# Side-chain choices in a minibinder against a tail assembly chaperone

This site on a tail assembly chaperone poses a mixed chemical problem. Its helices display aromatic and aliphatic side chains, which favor burial, next to charged ones, which are costly to pull out of water. A binder has to accommodate both.

Target sequence: MAVDKPNVNLSLASLEAEVAKPEPFVLALKGGKRITFPDLFDLPADEAGEFFKDLEATGQNDFTFLEKWLSEKDFEAYKAEKIPLRVHAALIQRVMAYYEQTVGKPGEDTASKS

Starting 72-residue minibinder: NNEDDENELLRLTIQYQIAGFMLRAGEVLLAISSDRAGRREYRALIRRIRRRIRRIQRRYRIVRRRYIANSQ

All structures and binding effects here are predicted by computation rather than measured in a laboratory. Each variant makes one substitution in the baseline, the best binder so far. Helices 1 and 2 always refer to the binder.

## Phenylalanine 21 to glutamate

Problem: Is this variant predicted to gain or lose affinity?

Solution: It loses a great deal of predicted affinity. On helix 1, Phe21 lies against target Phe41, Phe52, Phe65, Met96 and Glu100. Glutamate cannot be placed reliably, so its contacts are unknown, but a charge probably suits this largely nonpolar patch poorly. Phe21 stays.

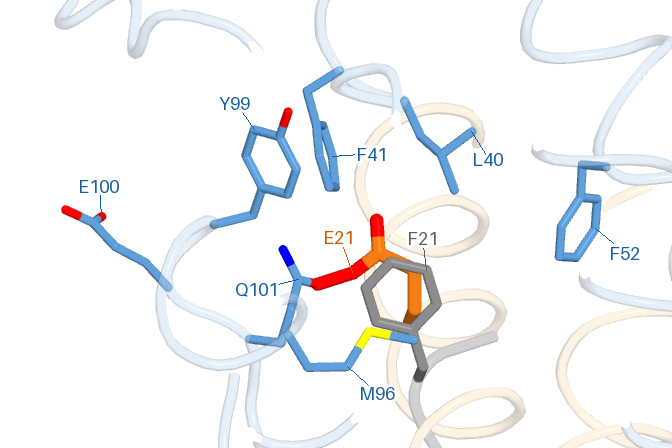
Phenylalanine 21 (old, gray) to glutamate (new, orange), with target residues including Phe41, Phe52 and Met96 in blue. Here and below, any dashes link polar atoms that lie close in one sampled model; the discussion ignores those that don't recur across predictions.

## Glutamine 17 to serine

Problem: Does the serine variant retain less predicted affinity than the baseline?

Solution: No, it is predicted to hold far more. Gln17, on helix 1, only grazes target Ala89, Gln93 and Met96, whereas serine settles against Gln93. Binder Phe21 gains a backbone hydrogen bond to target Glu100, and binder Met22 and Leu29 reach target Phe65 and Phe52, respectively. The smaller residue may let the whole helix seat better. Ser17 is carried forward.

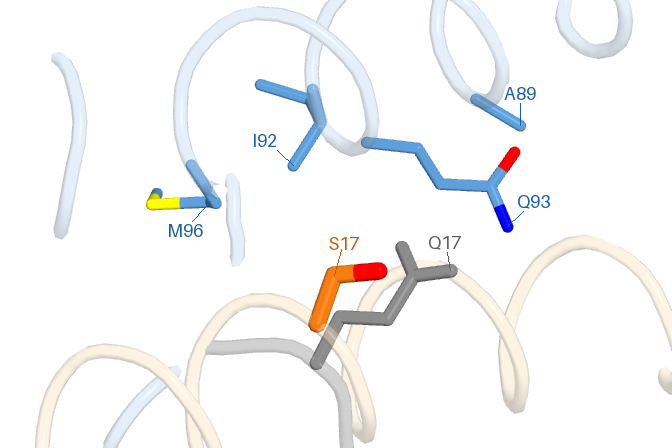
Glutamine 17 to serine, with target Ala89, Ile92, Gln93 and Met96.

## Arginine 24 to histidine

Problem: Is any binding benefit expected from histidine here?

Solution: None; it is a predicted liability. Arg24, on helix 1, hydrogen-bonds to the backbone of target Gly104. Histidine instead rests against target Glu100 and Val103, while binder Ser17 and Ile18 lose contact with target Gln93 and Met96, respectively. The shorter, rigid side chain may unsettle the helix's fit. Arg24 stays.

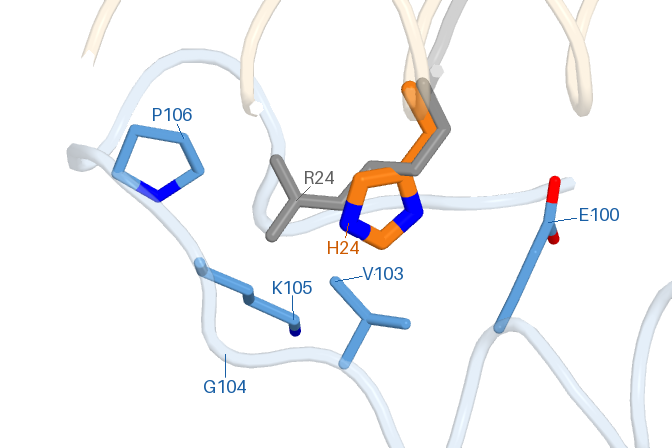
Arginine 24 to histidine, with target Glu100, Val103 and Gly104.

## Leucine 29 to phenylalanine

Problem: Does phenylalanine improve modelled binding, or is it a liability?

Solution: It improves modelled binding. Leu29, on helix 1, touches target Ala48, Gly49 and Phe52. The ring keeps these partners and adds target Leu40 and Phe41. Broader nonpolar coverage plausibly outweighs the contacts that binder Phe21 and Tyr42 give up. Phe29 joins the baseline.

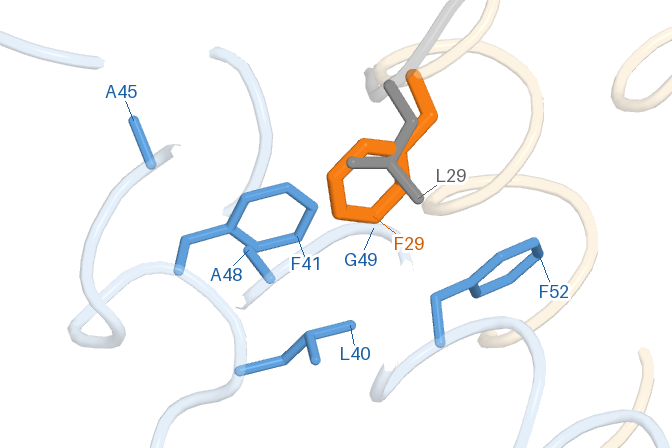
Leucine 29 to phenylalanine, with target Leu40, Phe41, Ala48, Gly49 and Phe52.

## Glycine 38 to aspartate

Problem: Should this be considered a predicted gain-of-binding variant?

Solution: No, the predicted effect is neutral. Neither residue makes lasting contact with the target from this helix 2 position, so the added charge apparently has nothing to engage. Gly38 stays.

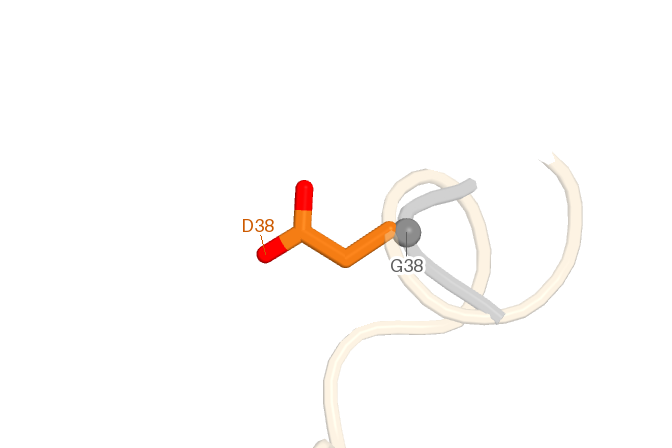
Glycine 38 to aspartate, with no target residue near enough to draw.

## Arginine 52 to threonine

Problem: Does the threonine variant gain or lose computed affinity?

Solution: Neither; computed affinity is essentially unchanged. Arg52, on helix 2, forms a salt bridge with target Glu56 and leans on target Gln60. Threonine only brushes Gln60, but binder Arg48 takes up a bridge to Glu56 and binder Leu45 contacts it too, which may compensate. Arg52 stays.

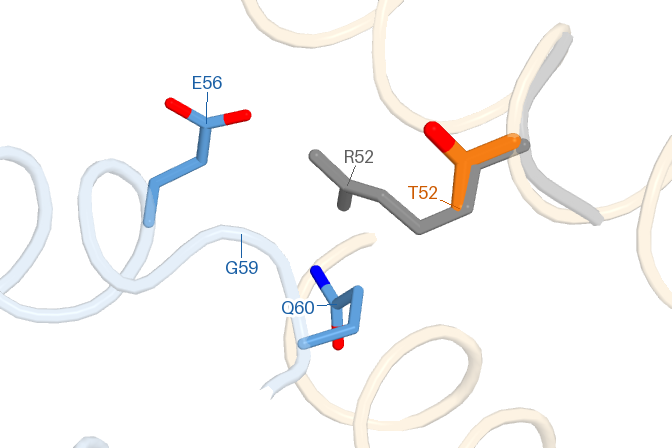
Arginine 52 to threonine, with target Glu56, Gly59 and Gln60.

## Glutamate 41 to proline

Problem: Is the proline variant expected to retain less affinity than the baseline?

Solution: Yes, it retains less predicted affinity. Glu41, on helix 2, lies along target Lys53 and forms a salt bridge with it. Proline scarcely reaches that lysine and, lacking a backbone amide hydrogen, may also distort the helix. Glu41 stays.

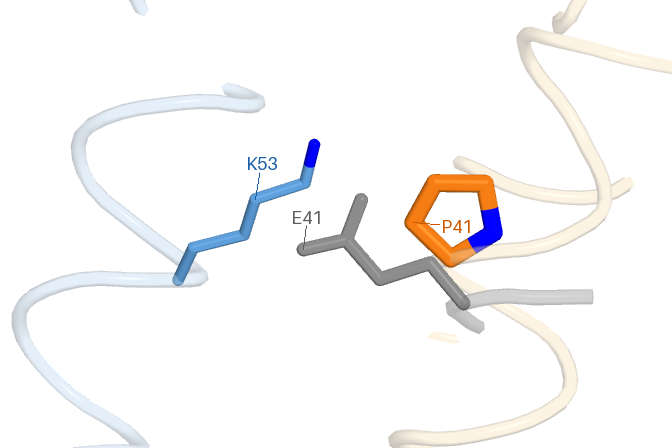
Glutamate 41 to proline, with target Lys53.

## Arginine 55 to lysine

Problem: Does lysine bring any predicted binding benefit?

Solution: No benefit and no harm are predicted. Arg55, on helix 2, only skims target Gln60. Lysine keeps the charge but has no steady partner, so little seems to be at stake. Arg55 stays.

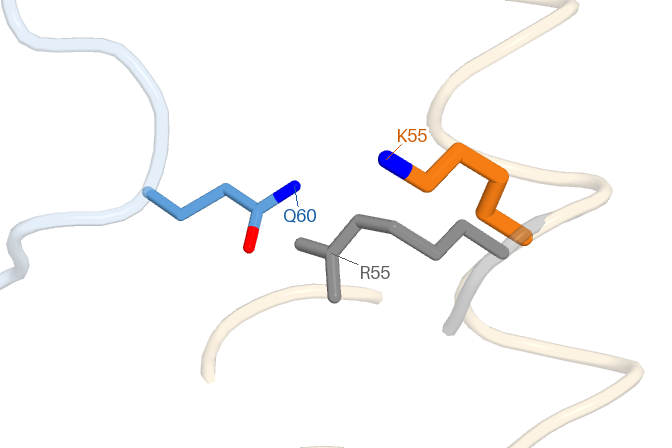
Arginine 55 to lysine, with target Gln60.

## Arginine 11 to glutamate

Problem: Does this charge reversal improve predicted binding, or is it a liability?

Solution: Neither; it is predicted to be neutral. Arg11, on helix 1, rests against target Leu85, which glutamate hardly reaches. That contact appears dispensable, perhaps because binder Asn7 and Leu10 also cover this leucine. Arg11 stays.

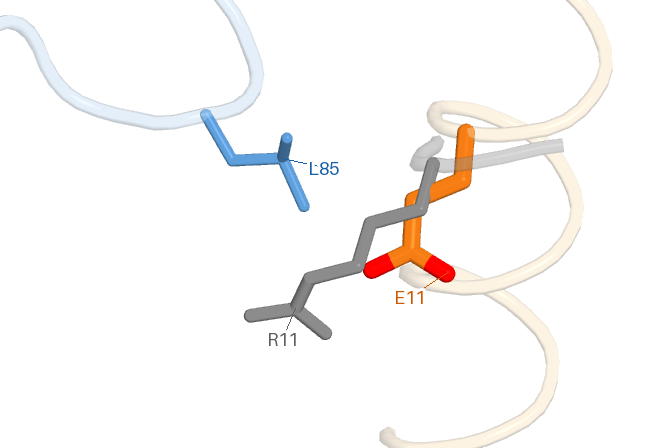
Arginine 11 to glutamate, with target Leu85.

## Methionine 22 to leucine

Problem: Does the leucine variant count as a predicted gain of binding?

Solution: Yes, it gains predicted binding. Met22, on helix 1, contacts target Phe52, Leu55, Glu56 and Phe65, and leucine keeps all but Leu55. Binder Ile18 now reaches target Gly59, and binder Leu45 and Arg48 engage target Glu56. Leucine is also nonpolar but less flexible, and may let its neighbors fit more closely. Leu22 is carried forward.

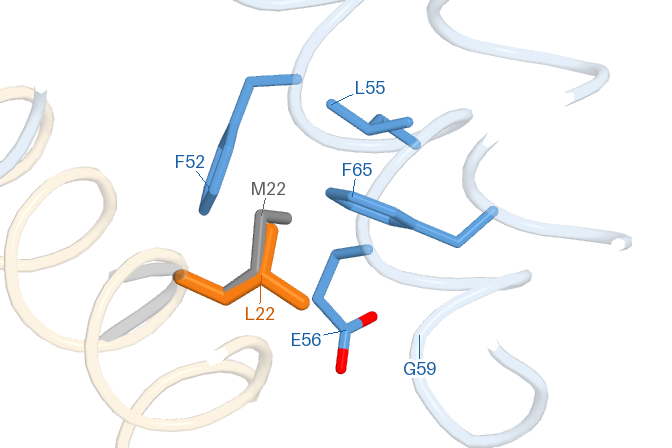
Methionine 22 to leucine, with target Phe52, Leu55, Glu56 and Phe65.

## Leucine 45 to isoleucine

Problem: Say whether the isoleucine variant gains or loses modelled affinity.

Solution: Neither; modelled affinity is about the same. Leu45, on helix 2, touches target Glu56, and isoleucine adds target Phe52 and Lys53. The contacts do not explain why this extra packing brings no advantage. Leu45 stays.

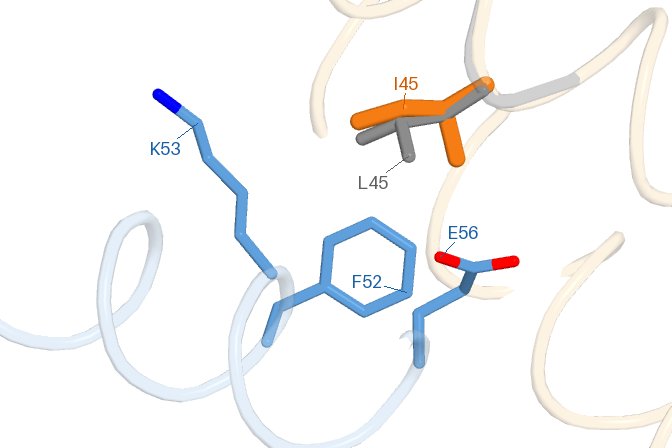
Leucine 45 to isoleucine, with target Phe52, Lys53 and Glu56.

## Leucine 22 to arginine

Problem: Does the arginine variant retain less computed affinity than the baseline?

Solution: Yes, it retains far less computed affinity. Leu22 sits against target Phe52, Glu56 and Phe65. Arginine trades these for packing and a backbone hydrogen bond at target Leu55, and binder Ser17 and Ile18 lose contacts along helix 1. One hydrogen bond probably cannot repay putting a long, charged group beside aromatic rings. Leu22 stays.

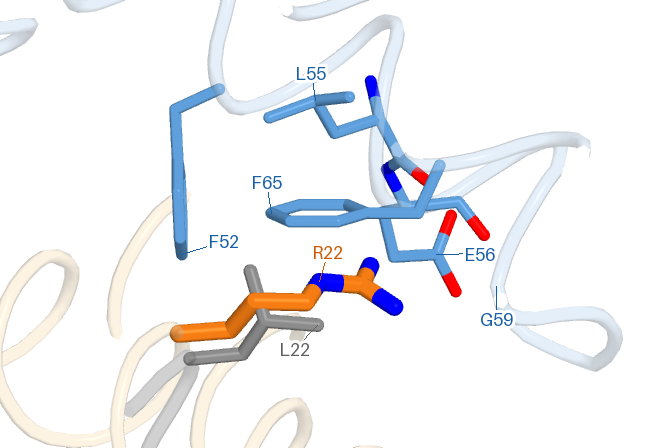
Leucine 22 to arginine, with target Phe52, Leu55, Glu56 and Phe65.

## Glutamate 6 to lysine

Problem: Is any binding benefit predicted from reversing this charge?

Solution: The prediction shows neither benefit nor harm. Glu6, early in helix 1, forms a salt bridge with target Arg86, whereas lysine puts a like charge nearby. Water may screen both attraction and repulsion at this end of the interface. Glu6 stays.

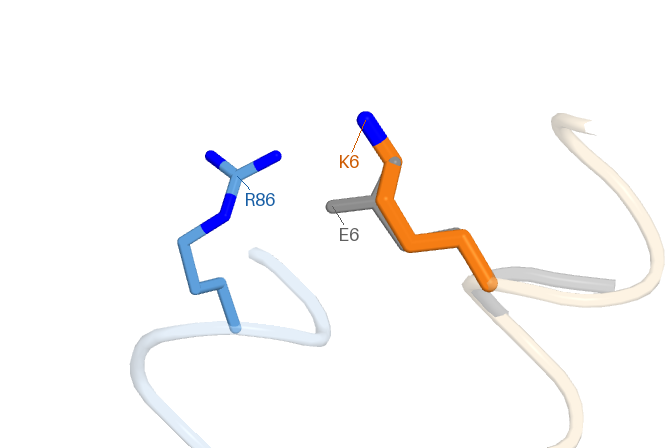
Glutamate 6 to lysine, with target Arg86.

## Glutamate 41 to glutamine

Problem: Is glutamine expected to improve binding or to be a liability?

Solution: Neither; its expected effect is neutral. The salt bridge from helix 2 to target Lys53 becomes a hydrogen bond. The charge thus seems unnecessary, suggesting that proline suffers from helix distortion or from losing the polar contact altogether. Glu41 stays.

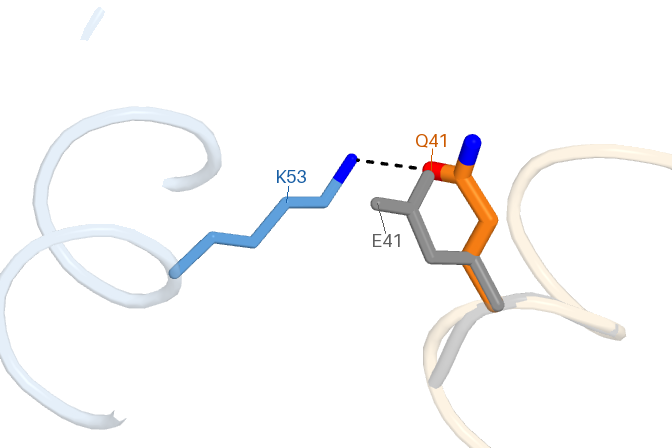
Glutamate 41 to glutamine, with target Lys53.

## Arginine 52 to alanine

Problem: Should the alanine variant be classed as a modelled gain of binding?

Solution: No, modelled binding is about level. Alanine gives up the helix 2 arginine's bridge to target Glu56 and most of its contact with target Gln60. Binder Gln15, Ile18 and Ala19 now meet Gln60, possibly offsetting the loss. As with threonine, Arg52 appears replaceable, though it stays.

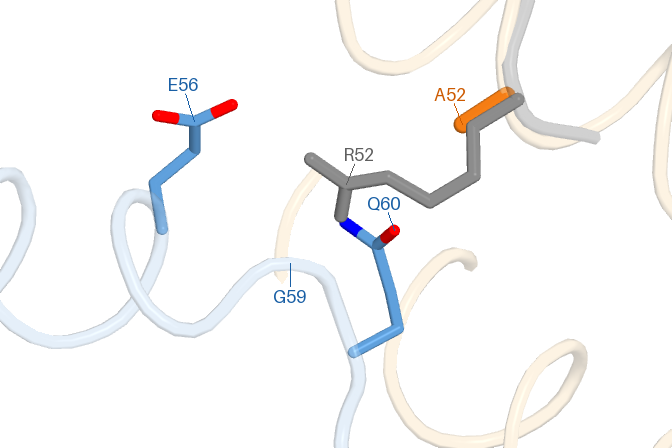
Arginine 52 to alanine, with target Glu56, Gly59 and Gln60.

## Tyrosine 42 to phenylalanine

Problem: Does this variant gain or lose predicted affinity?

Solution: Neither; predicted affinity holds steady. From helix 2, either ring lies against target Phe52 and Lys53, so the hydroxyl seems to contribute little. Tyr42 stays.

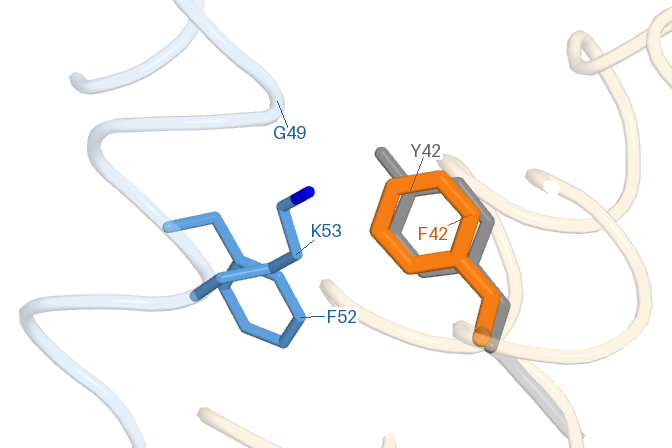
Tyrosine 42 to phenylalanine, with target Gly49, Phe52 and Lys53.

## Phenylalanine 21 to histidine

Problem: Does the histidine variant retain less modelled affinity than the baseline?

Solution: Yes, its modelled affinity is much lower. In this baseline, Phe21 contacts target Leu40, Met96, Tyr99 and Glu100, with a backbone hydrogen bond to the last. Histidine keeps only Met96, and binder Ile18 and Val28 also lose contacts, although binder Arg24 gains a salt bridge to Glu100. Together with the glutamate variant, this suggests a need for a large nonpolar side chain. Phe21 stays.

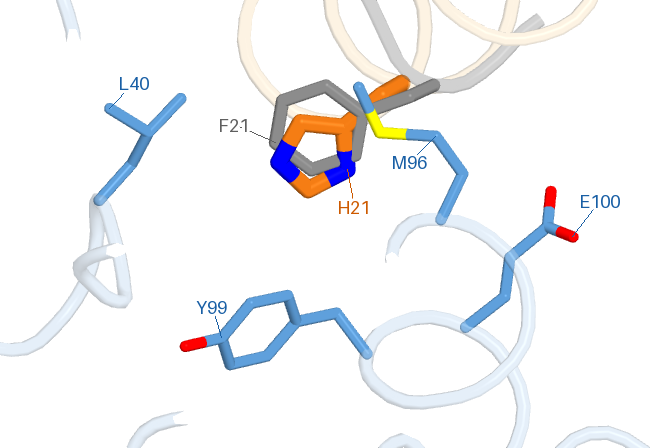
Phenylalanine 21 to histidine, with target Leu40, Met96, Tyr99 and Glu100.

## Alanine 25 to isoleucine

Problem: Is there any computed binding benefit from isoleucine?

Solution: None; it is a computed liability. Ala25, on helix 1, touches target Phe52, and isoleucine adds target Phe41 and Val103. These contacts alone do not explain the loss, but the branched side chain may crowd a closely fitted spot. Ala25 stays.

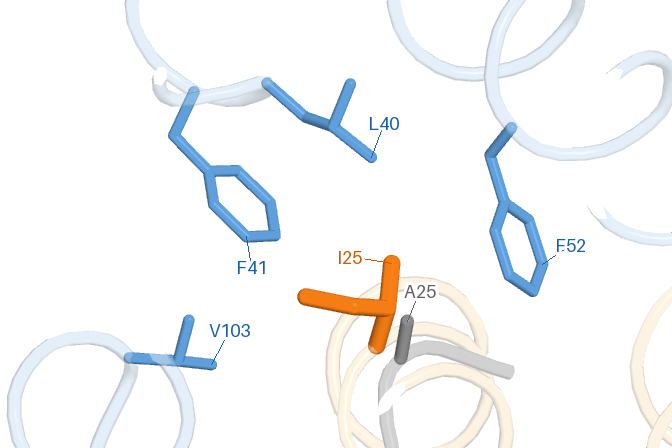
Alanine 25 to isoleucine, with target Phe41, Phe52 and Val103.

## What this target wants from a binder

The best design combines glutamine 17 to serine, leucine 29 to phenylalanine and methionine 22 to leucine. It is predicted to bind far better than the start, and its interface is modelled with confidence.

Final sequence: NNEDDENELLRLTIQYSIAGFLLRAGEVFLAISSDRAGRREYRALIRRIRRRIRRIQRRYRIVRRRYIANSQ

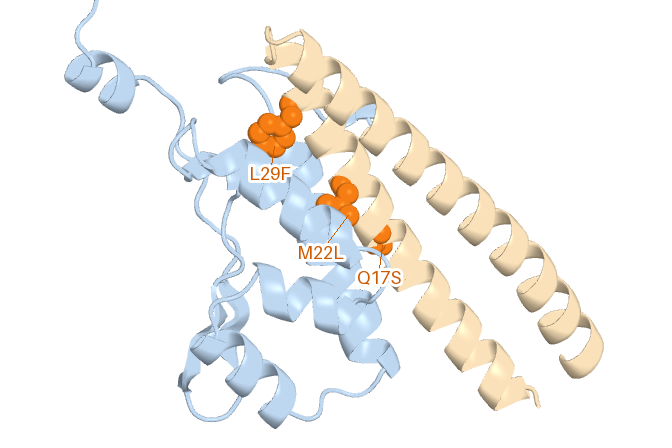
The final complex, with the target pale blue, the binder pale orange and side chains that differ from the start as orange spheres.

The predictions favor an interface carried by a largely nonpolar face of helix 1. Binder Phe21 covers target Met96 and Tyr99, binder Leu22 meets target Phe52 and Phe65, and binder Phe29 spreads across target Phe41, Ala48 and Gly49. Alongside these large groups they favor small ones, serine at binder position 17 and alanine at 25, probably to allow a close approach. Arginine is preferred to histidine at 24.

Individual salt bridges appear to matter less. Binder positions 6, 11, 38, 42, 45, 52 and 55 tolerate the single substitutions tried, and position 41 accepts either glutamate or glutamine opposite target Lys53. The predictions argue against polar or charged side chains at binder positions 21 and 22, added bulk at 17 and 25, and proline at 41.